Nanobody variants against a lactose transporter subunit

The target was subunit IIB of the PTS lactose transporter from Lacticaseibacillus.

Target sequence: MSQKTIIACCASSMITSKIVAEKILQLAKDHMIEAPKIIQCKFDEVHDKLQGEKVDCIIPTSPFPLEIDCSIKVILGTPLITGTNEIQTLDDVLVMLKS

Starting nanobody, numbered sequentially along the chain: QVQLVESGGGLVQPGGSLRLSCAASGFTFNKYAVNWYRQVPGQGLEWVTSISDDGTTYYADSVKGRFTVSRDNPKSTVSLQMNSLKPEDTGVYYCMAEYDDGERGLHWGQGTQVTVSS

In silico complex, binder last:
């Protein structure tokens, strides 16, 4: 079972993507799962990051048009910032980490 | 000390318009991103729109074409023009600034009420 690679991205100065990354790493630690590799970037850098890396999941901190031609799983990370439905979102991430 | 103050909320009839403002103070001159969220009754906090430090804008599908976010960096303000308002837009609107001071730079305003009702 190989390490998962996740893009955590946001519209701006990388702060919300850092919060997402920290919560994903803590989730993996709490469940005794190998820590994923997390690539933090802005929305407009996602395409470039996908050219350089096999990515298992993209977690944006707000909805935006991800017009990427691939089957990469997208999990909306807004709940991890706002707290609304955070538990369900963490469960979705956990399922992805275990897949 | 970083402060965000929203203004411009109010009561408006369906089809009407409102312009919200988010005024930031206490920042060192740096680039920052601003996000708008709304607390919709019964649905929790949802993202509405973002404007990045370089002025790129993003919109939730539910508001695209009706809302326009803009920034005035010299005045440290972000504005949200809301047109063609619907009852579903009712909620408390919060601005949140992402200010890159190295760590944990999320700054929230106190919110402004928008009510769309006939």
């Amino acid at each position: 079972m190989s390490q998962k690679t996740i893009i955590a991205c946001c519209a701006s100065s990388m702060i919300t993507s850092k919060i997402v990354a920290e919560k994903i790493l803590q989730l993996a630690k709490d469940h005794m799962i190998e820590a994923p590799k997390i690539i933090q970037c802005k929305f407009d850098e996602v395409h470039d990051k996908l050219q350089g890396e096999k990515v298992d999941c993209i977690i944006p901190t707000s909805p935006f048009p991800l017009e990427i031609d691939c089957s990469i799983k997208v999990i909306l990370g807004t709940p991890l910032i706002t707290g609304t439905n955070e538990i369900q979102t963490l469960d979705d991430v956990l399922v992805m980490l275990k897949s | 000390q970083v402060q965000l103050v929203e203004s411009g909320g109010g009561l408006v009839q369906p089809g009407g318009s409102l312009r919200l403002s988010c005024a930031a103070s206490g920042f060192t001159f740096n680039k920052y991103a601003v996000n708008w969220y709304r607390q919709v009754p019964g649905q929790g906090l949802e993202w509405v729109t973002s404007i990045s430090d370089d002025g790129t804008t993003y919109y939730a599908d539910s508001v695209k074409g009706r809302f326009t976010v803009s920034r005035d960096n010299p005045k440290s303000t972000v504005s949200l023009q809301m047109n063609s308002l619907k009852p579903e837009d009712t909620g408390v609107y919060y601005c949140m600034a992402e200010y890159d001071d190295g760590e944990r730079g999320l700054h929230w305003g106190q919110g402004t009420q928008v009510t769309v009702s006939s």

All structures and binding outcomes described here were predicted, not measured.

Given E98M, D100F and L106T, the first step, the model expected diminished binding. In the starting CDR3, Glu98 lay against the target's Thr16, Asp100 against its Ser13, and Leu106 against its Ile15 and Ile19. The variant could not be placed reliably. Putting greasy groups beside hydroxyls and a polar group beside isoleucines may have mismatched both surfaces, though no single swap could be blamed.

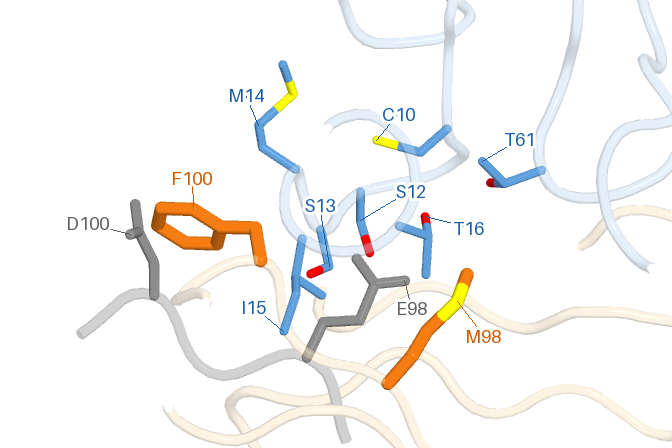
E98M and D100F, with old side chains gray, new ones orange, and target residues, including Ser13, Ile15 and Thr16, blue. Only one of the repeated predictions is pictured each time, with dashes for its possible hydrogen bonds; the text counts only contacts that most of the models share.

Y32T, placed in CDR1 of the starting design, appeared favorable to predicted binding. Tyr32 had made no consistent contact, whereas Thr32 grazed the target's Ser12, and the binder's Leu106 parted from the target's Ile15. A smaller side chain may have fitted better beside the target's serine loop, but so light a contact explained little. This variant became the running best.

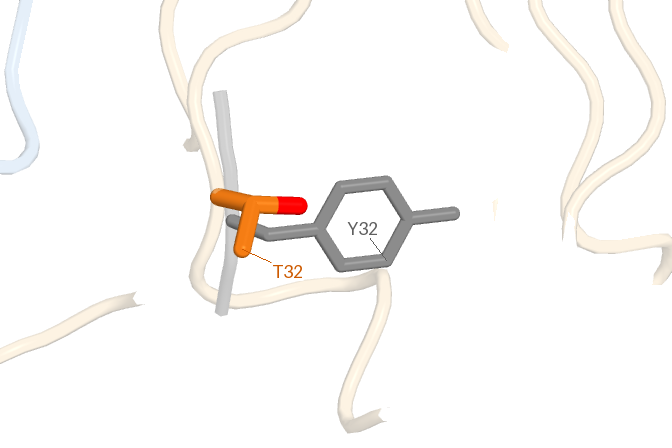
Y32T, with no target residue near enough to be drawn.

As far as modelled binding went, the CDR3 swaps Y99W, D101L and G105D were detrimental. Tyr99 and Gly105 had brushed the target's Ile15, but none of the new residues held a contact, and framework Leu45 lost its backbone hydrogen bond to the target's Thr84. A charge near an isoleucine was one possible cause. The swaps were dropped.

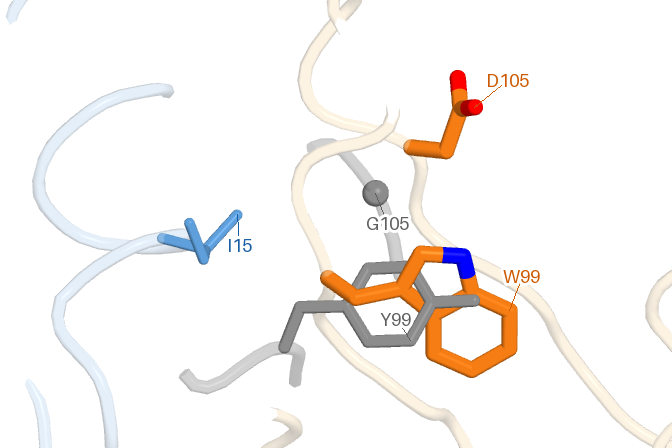
Y99W and G105D with the target's Ile15.

G105V alone, within CDR3, strongly disfavored predicted binding and was not kept. The light touch of Gly105 on the target's Ile15 gave way to a complex with no dependable arrangement. Valine permits fewer backbone shapes than glycine, which may have mattered in this sequence background.

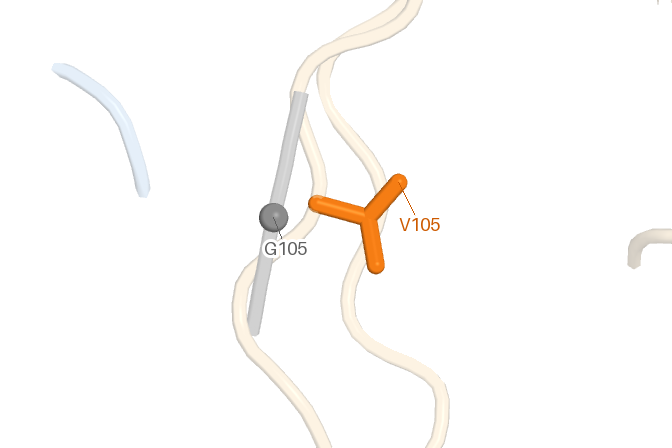
G105V, with no target residue within drawing range.

K31T in CDR1, set against the running best, gave weaker computed binding and was discarded. Lys31 had just reached the target's Ser13, and the shorter threonine made no lasting contact. Reach may have helped here, although the lost contact was marginal.

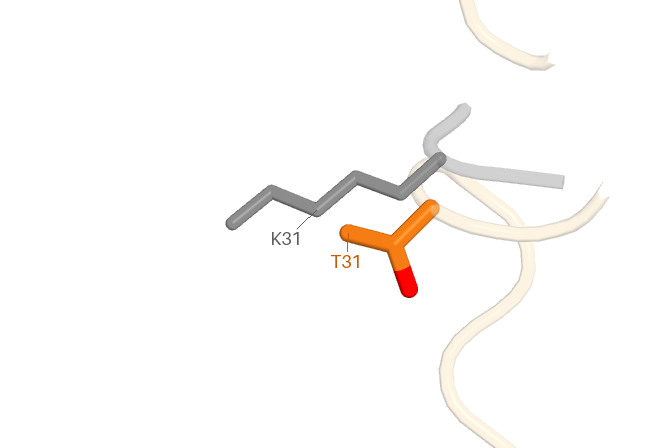
K31T, with no target residue close enough to show.

Given I51F, T57A and G105V together, the model expected greatly improved binding, and all three entered the running best. In CDR3, Val105 now rested against the target's Ile15, a hydrophobic pairing that glycine could scarcely offer. CDR2 positions 51 and 57 had no steady contact before or after. Nearby, however, the binder's Ser52 gained hydrogen bonds to the backbone of the target's Ala11 and Ser12, and the binder's Ala33 met the target's Ser13, while the framework bond to the target's Thr84 was lost. Since G105V had failed alone, its companions plausibly reseated the binder so that valine could fit.

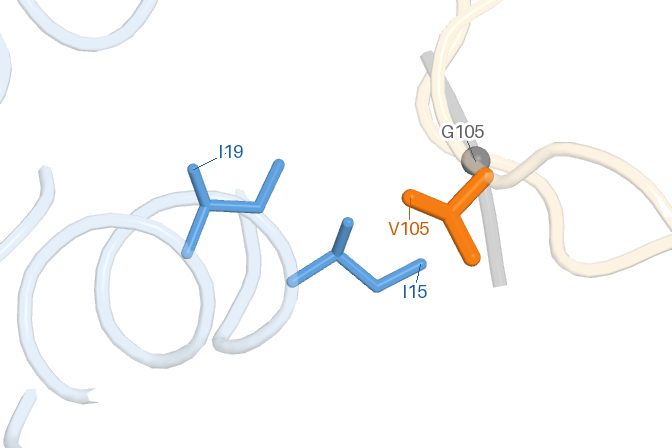
G105V with the target's Ile15 and Ile19.

A33T, S52D and V105G, when placed in the running best, seemed highly unfavorable to predicted binding and were rejected. Thr33 in CDR1 traded alanine's packing for a hydrogen bond to the target's Ser12. Asp52 in CDR2 still touched that serine but lost the hydrogen bonds to the target's backbone and Lys42, and Gly105 only skimmed its Ile15. The binder's Asp53 also lost its hold on the serine loop and its salt bridge to the target's Lys42. One new bond apparently could not replace this network.

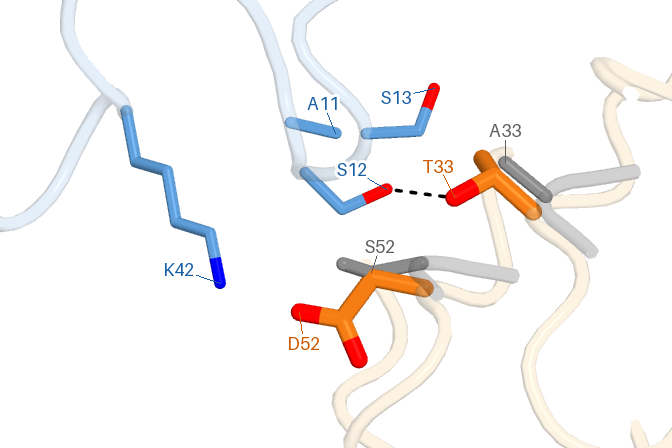
S52D and A33T with the target's Ala11, Ser12, Ser13 and Lys42.

For computed binding, the CDR2 reversion A57T was about neutral, so Ala57 stayed. Neither residue steadily touched the target, although the binder's Ala33 lost contact with the target's Ser13. T57A therefore seemed dispensable to the earlier gain, pointing to I51F, perhaps jointly with G105V.

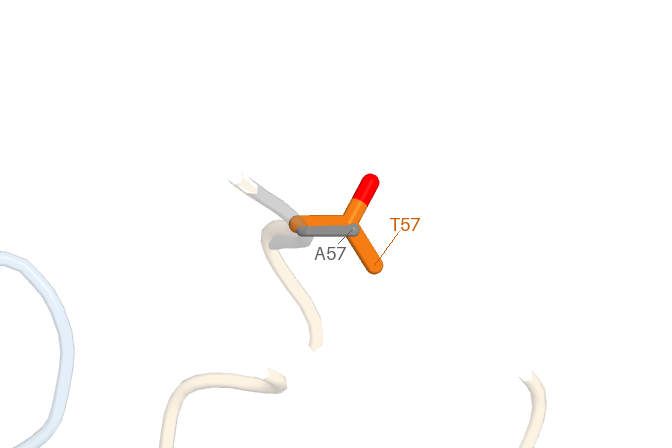
A57T, with no target residue near enough to appear.

S50D and D53N in CDR2, with E98D in CDR3, heavily disfavored modelled binding and were set aside. Asp50 gained a hydrogen bond to the target's Ser12, but Asn53 kept none of aspartate's contacts, including the salt bridge to the target's Lys42. Glu98 had bonded to the target's Ser12 and Ser13, whereas the shorter Asp98 bonded to Ser13 and the Ile15 backbone. The binder's Ser52 also lost its bonds to the target backbone. Gains elsewhere, including a salt bridge from the binder's Arg104 to the target's Glu22, evidently did not compensate.

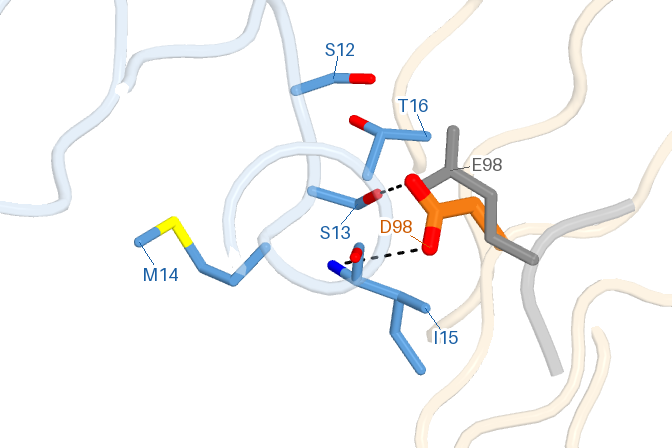
E98D with the target's Ser12 through Thr16.

Y58I, compared with the running best, was predicted to bind far more weakly and was dropped. Tyr58 in CDR2 had nestled among the target's Ala11, Phe43 and Pro65, and with isoleucine no trustworthy complex emerged. The patch seemed to need a broad ring, beyond mere hydrophobicity.

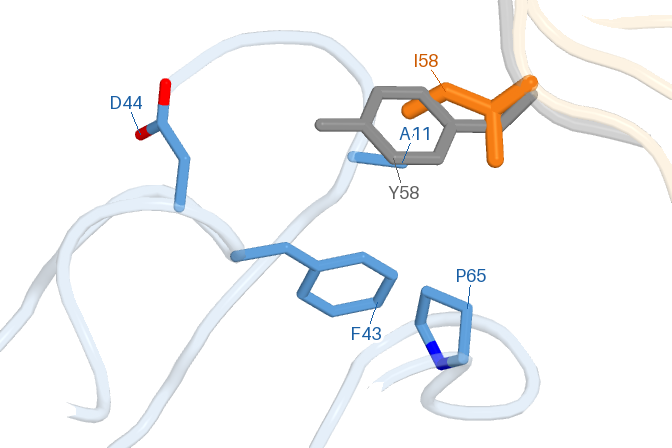
Y58I laid onto the earlier design's pose, with the target's Ala11, Phe43, Asp44 and Pro65.

Given N35P, S52A and E98D, the model expected much diminished binding, and none was kept. Pro35 in CDR1 lost asparagine's faint contact with the target's Ser12. Ala52, lacking a hydroxyl, merely leaned on the target's Ala11, while Asp98 left the target's Ser13 and added bonds to its Ile15 and Thr16. The binder's Ala33 came away from the serine loop. A new salt bridge, from the binder's Asp100 to the target's Lys18, again seemed a poor exchange for that loop.

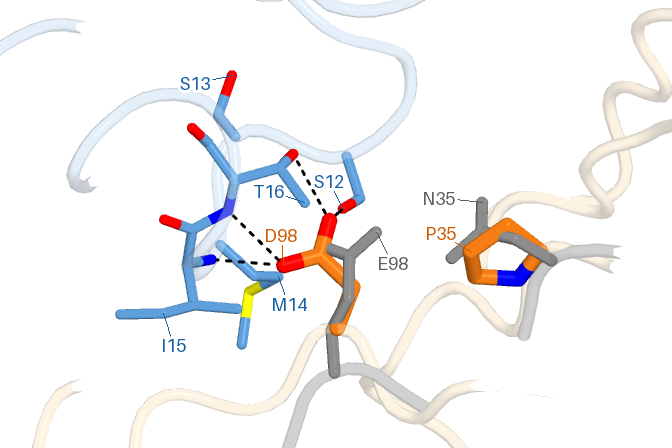
E98D and N35P with the target's Ser12 through Thr16.

S50Q, introduced into CDR2, appeared very unfavorable to computed binding and was discarded. Ser50 had only grazed the target's Ala11 and Ser12. Glutamine bonded to the latter, but the binder's Ala33 lost its packing and its Ser52 lost the bond to the target's Ala11. As with aspartate earlier, a larger residue here may have made its own bond by displacing its neighbours.

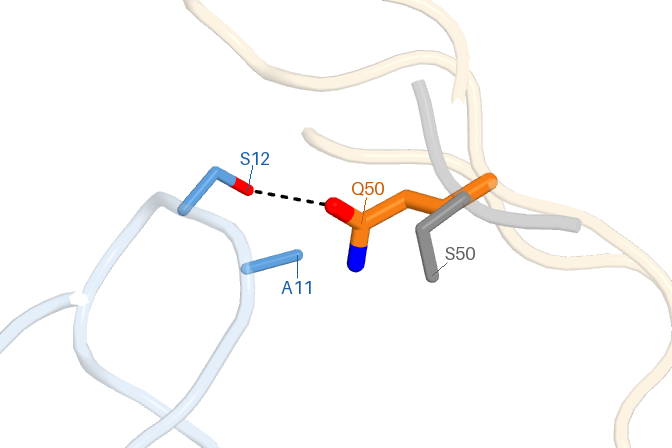
S50Q with the target's Ala11 and Ser12.

As far as predicted binding went, S52N, Y58R and Y99N were severely detrimental and went no further. They replaced the hydrogen-bonding Ser52 and the ring of Tyr58 in CDR2, along with Tyr99 in CDR3, which had brushed the target's Ile15. No convincing bound arrangement remained, and the individual effects could not be separated.

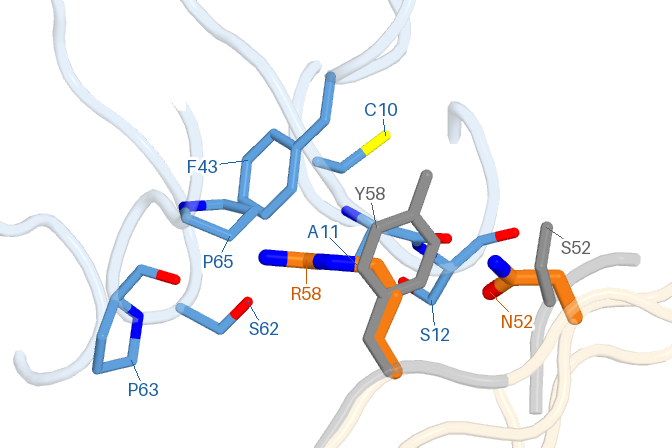
S52N and Y58R laid onto the earlier design's pose, with target residues including Ala11, Ser12, Phe43 and Pro65.

A33P within CDR1 sharply disfavored modelled binding and was rejected. Ala33 had lain against the target's Ser12 and Ser13, but proline kept only the first, and the binder's Ser52 lost its bonds to the target's backbone and Lys42. The rigid ring may have distorted the fit of CDR1 and CDR2 around the serine loop.

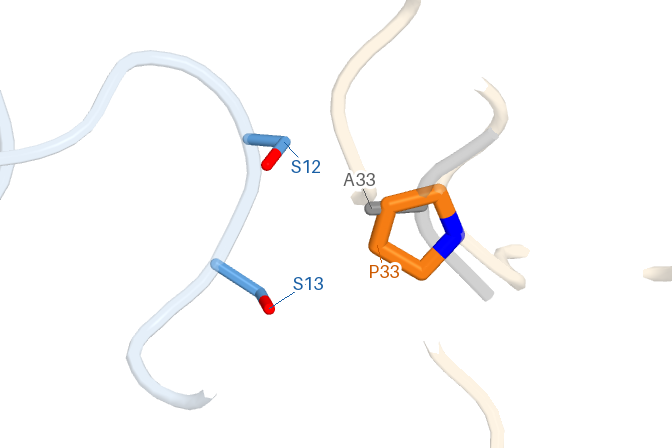
A33P with the target's Ser12 and Ser13.

Y58R alone, against the running best, gave far weaker predicted binding and was not retained. Where Tyr58 had covered the target's Ala11, Phe43 and Pro65, arginine yielded no reliable placement. A flexible, charged side chain probably suited this nonpolar patch poorly, and could by itself have accounted for the earlier triple's failure.

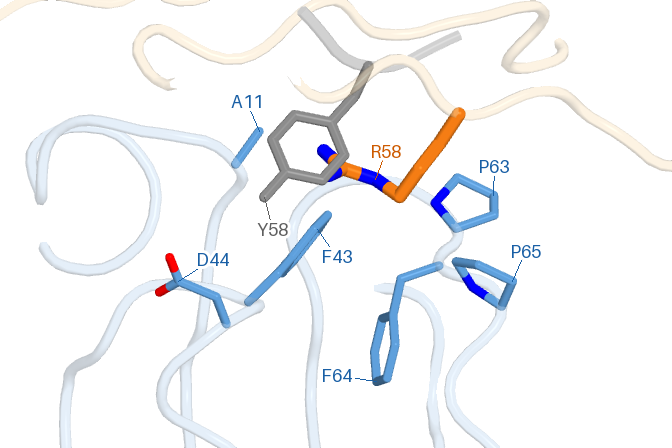
Y58R with target residues including Ala11, Phe43, Asp44 and Pro65.

Given Y58G, D100S and L106I, the model expected greatly diminished binding. Besides removing the CDR2 ring, this step altered two CDR3 residues: Asp100, which had skimmed the target's Ile15, and Leu106, which had pressed on its Ile19. The complex could not be modelled with confidence. Loss of the ring was the likeliest cause, judging from the other swaps at that position.

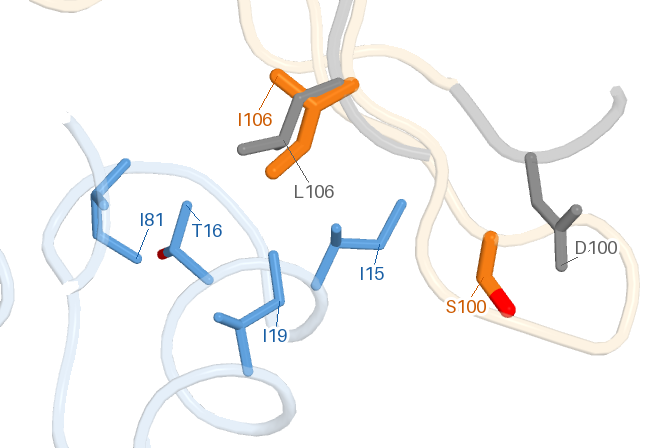
L106I and D100S laid onto the earlier design's pose, with the target's Ile15, Thr16, Ile19 and Ile81.

The best design overall carried Y32T, I51F, T57A and G105V. It was predicted to bind far better than the start, through a confidently modelled interface.

Final sequence: QVQLVESGGGLVQPGGSLRLSCAASGFTFNKTAVNWYRQVPGQGLEWVTSFSDDGTAYYADSVKGRFTVSRDNPKSTVSLQMNSLKPEDTGVYYCMAEYDDGERVLHWGQGTQVTVSS

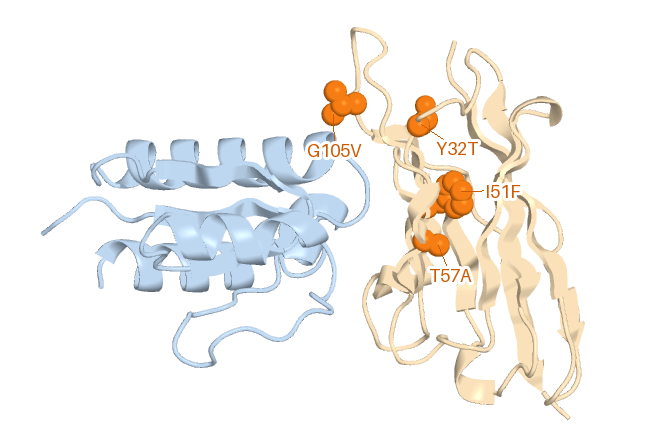
The final complex, with the target pale blue, the binder pale orange, and side chains that differ from the start as orange spheres.

The predictions favored a binder fitted closely to the target's loop from Ala11 to Ser13. That meant small residues at binder positions 33 and 50, a serine hydroxyl at 52, and apparently the reach of glutamate at 98, with Asp53 and Asp54 pairing with the target's Lys42. Nonpolar contacts surrounded this polar centre: the aromatic Tyr58 on the target's Ala11, Phe43 and Pro65, and the aliphatic Val105 and Leu106 on its helical Ile15 and Ile19. Valine was favored only in designs carrying Phe51, and threonine was preferred to tyrosine at 32. In the framework, which was never varied, Trp47 met the target's Ser62 and Pro63, while Tyr37, Leu45 and Trp108 met its Thr82. The predictions went against replacing the binder's Tyr58, enlarging its Ala33 or Ser50, and gaining outlying salt bridges at the expense of the hydrogen bonds to the serine loop.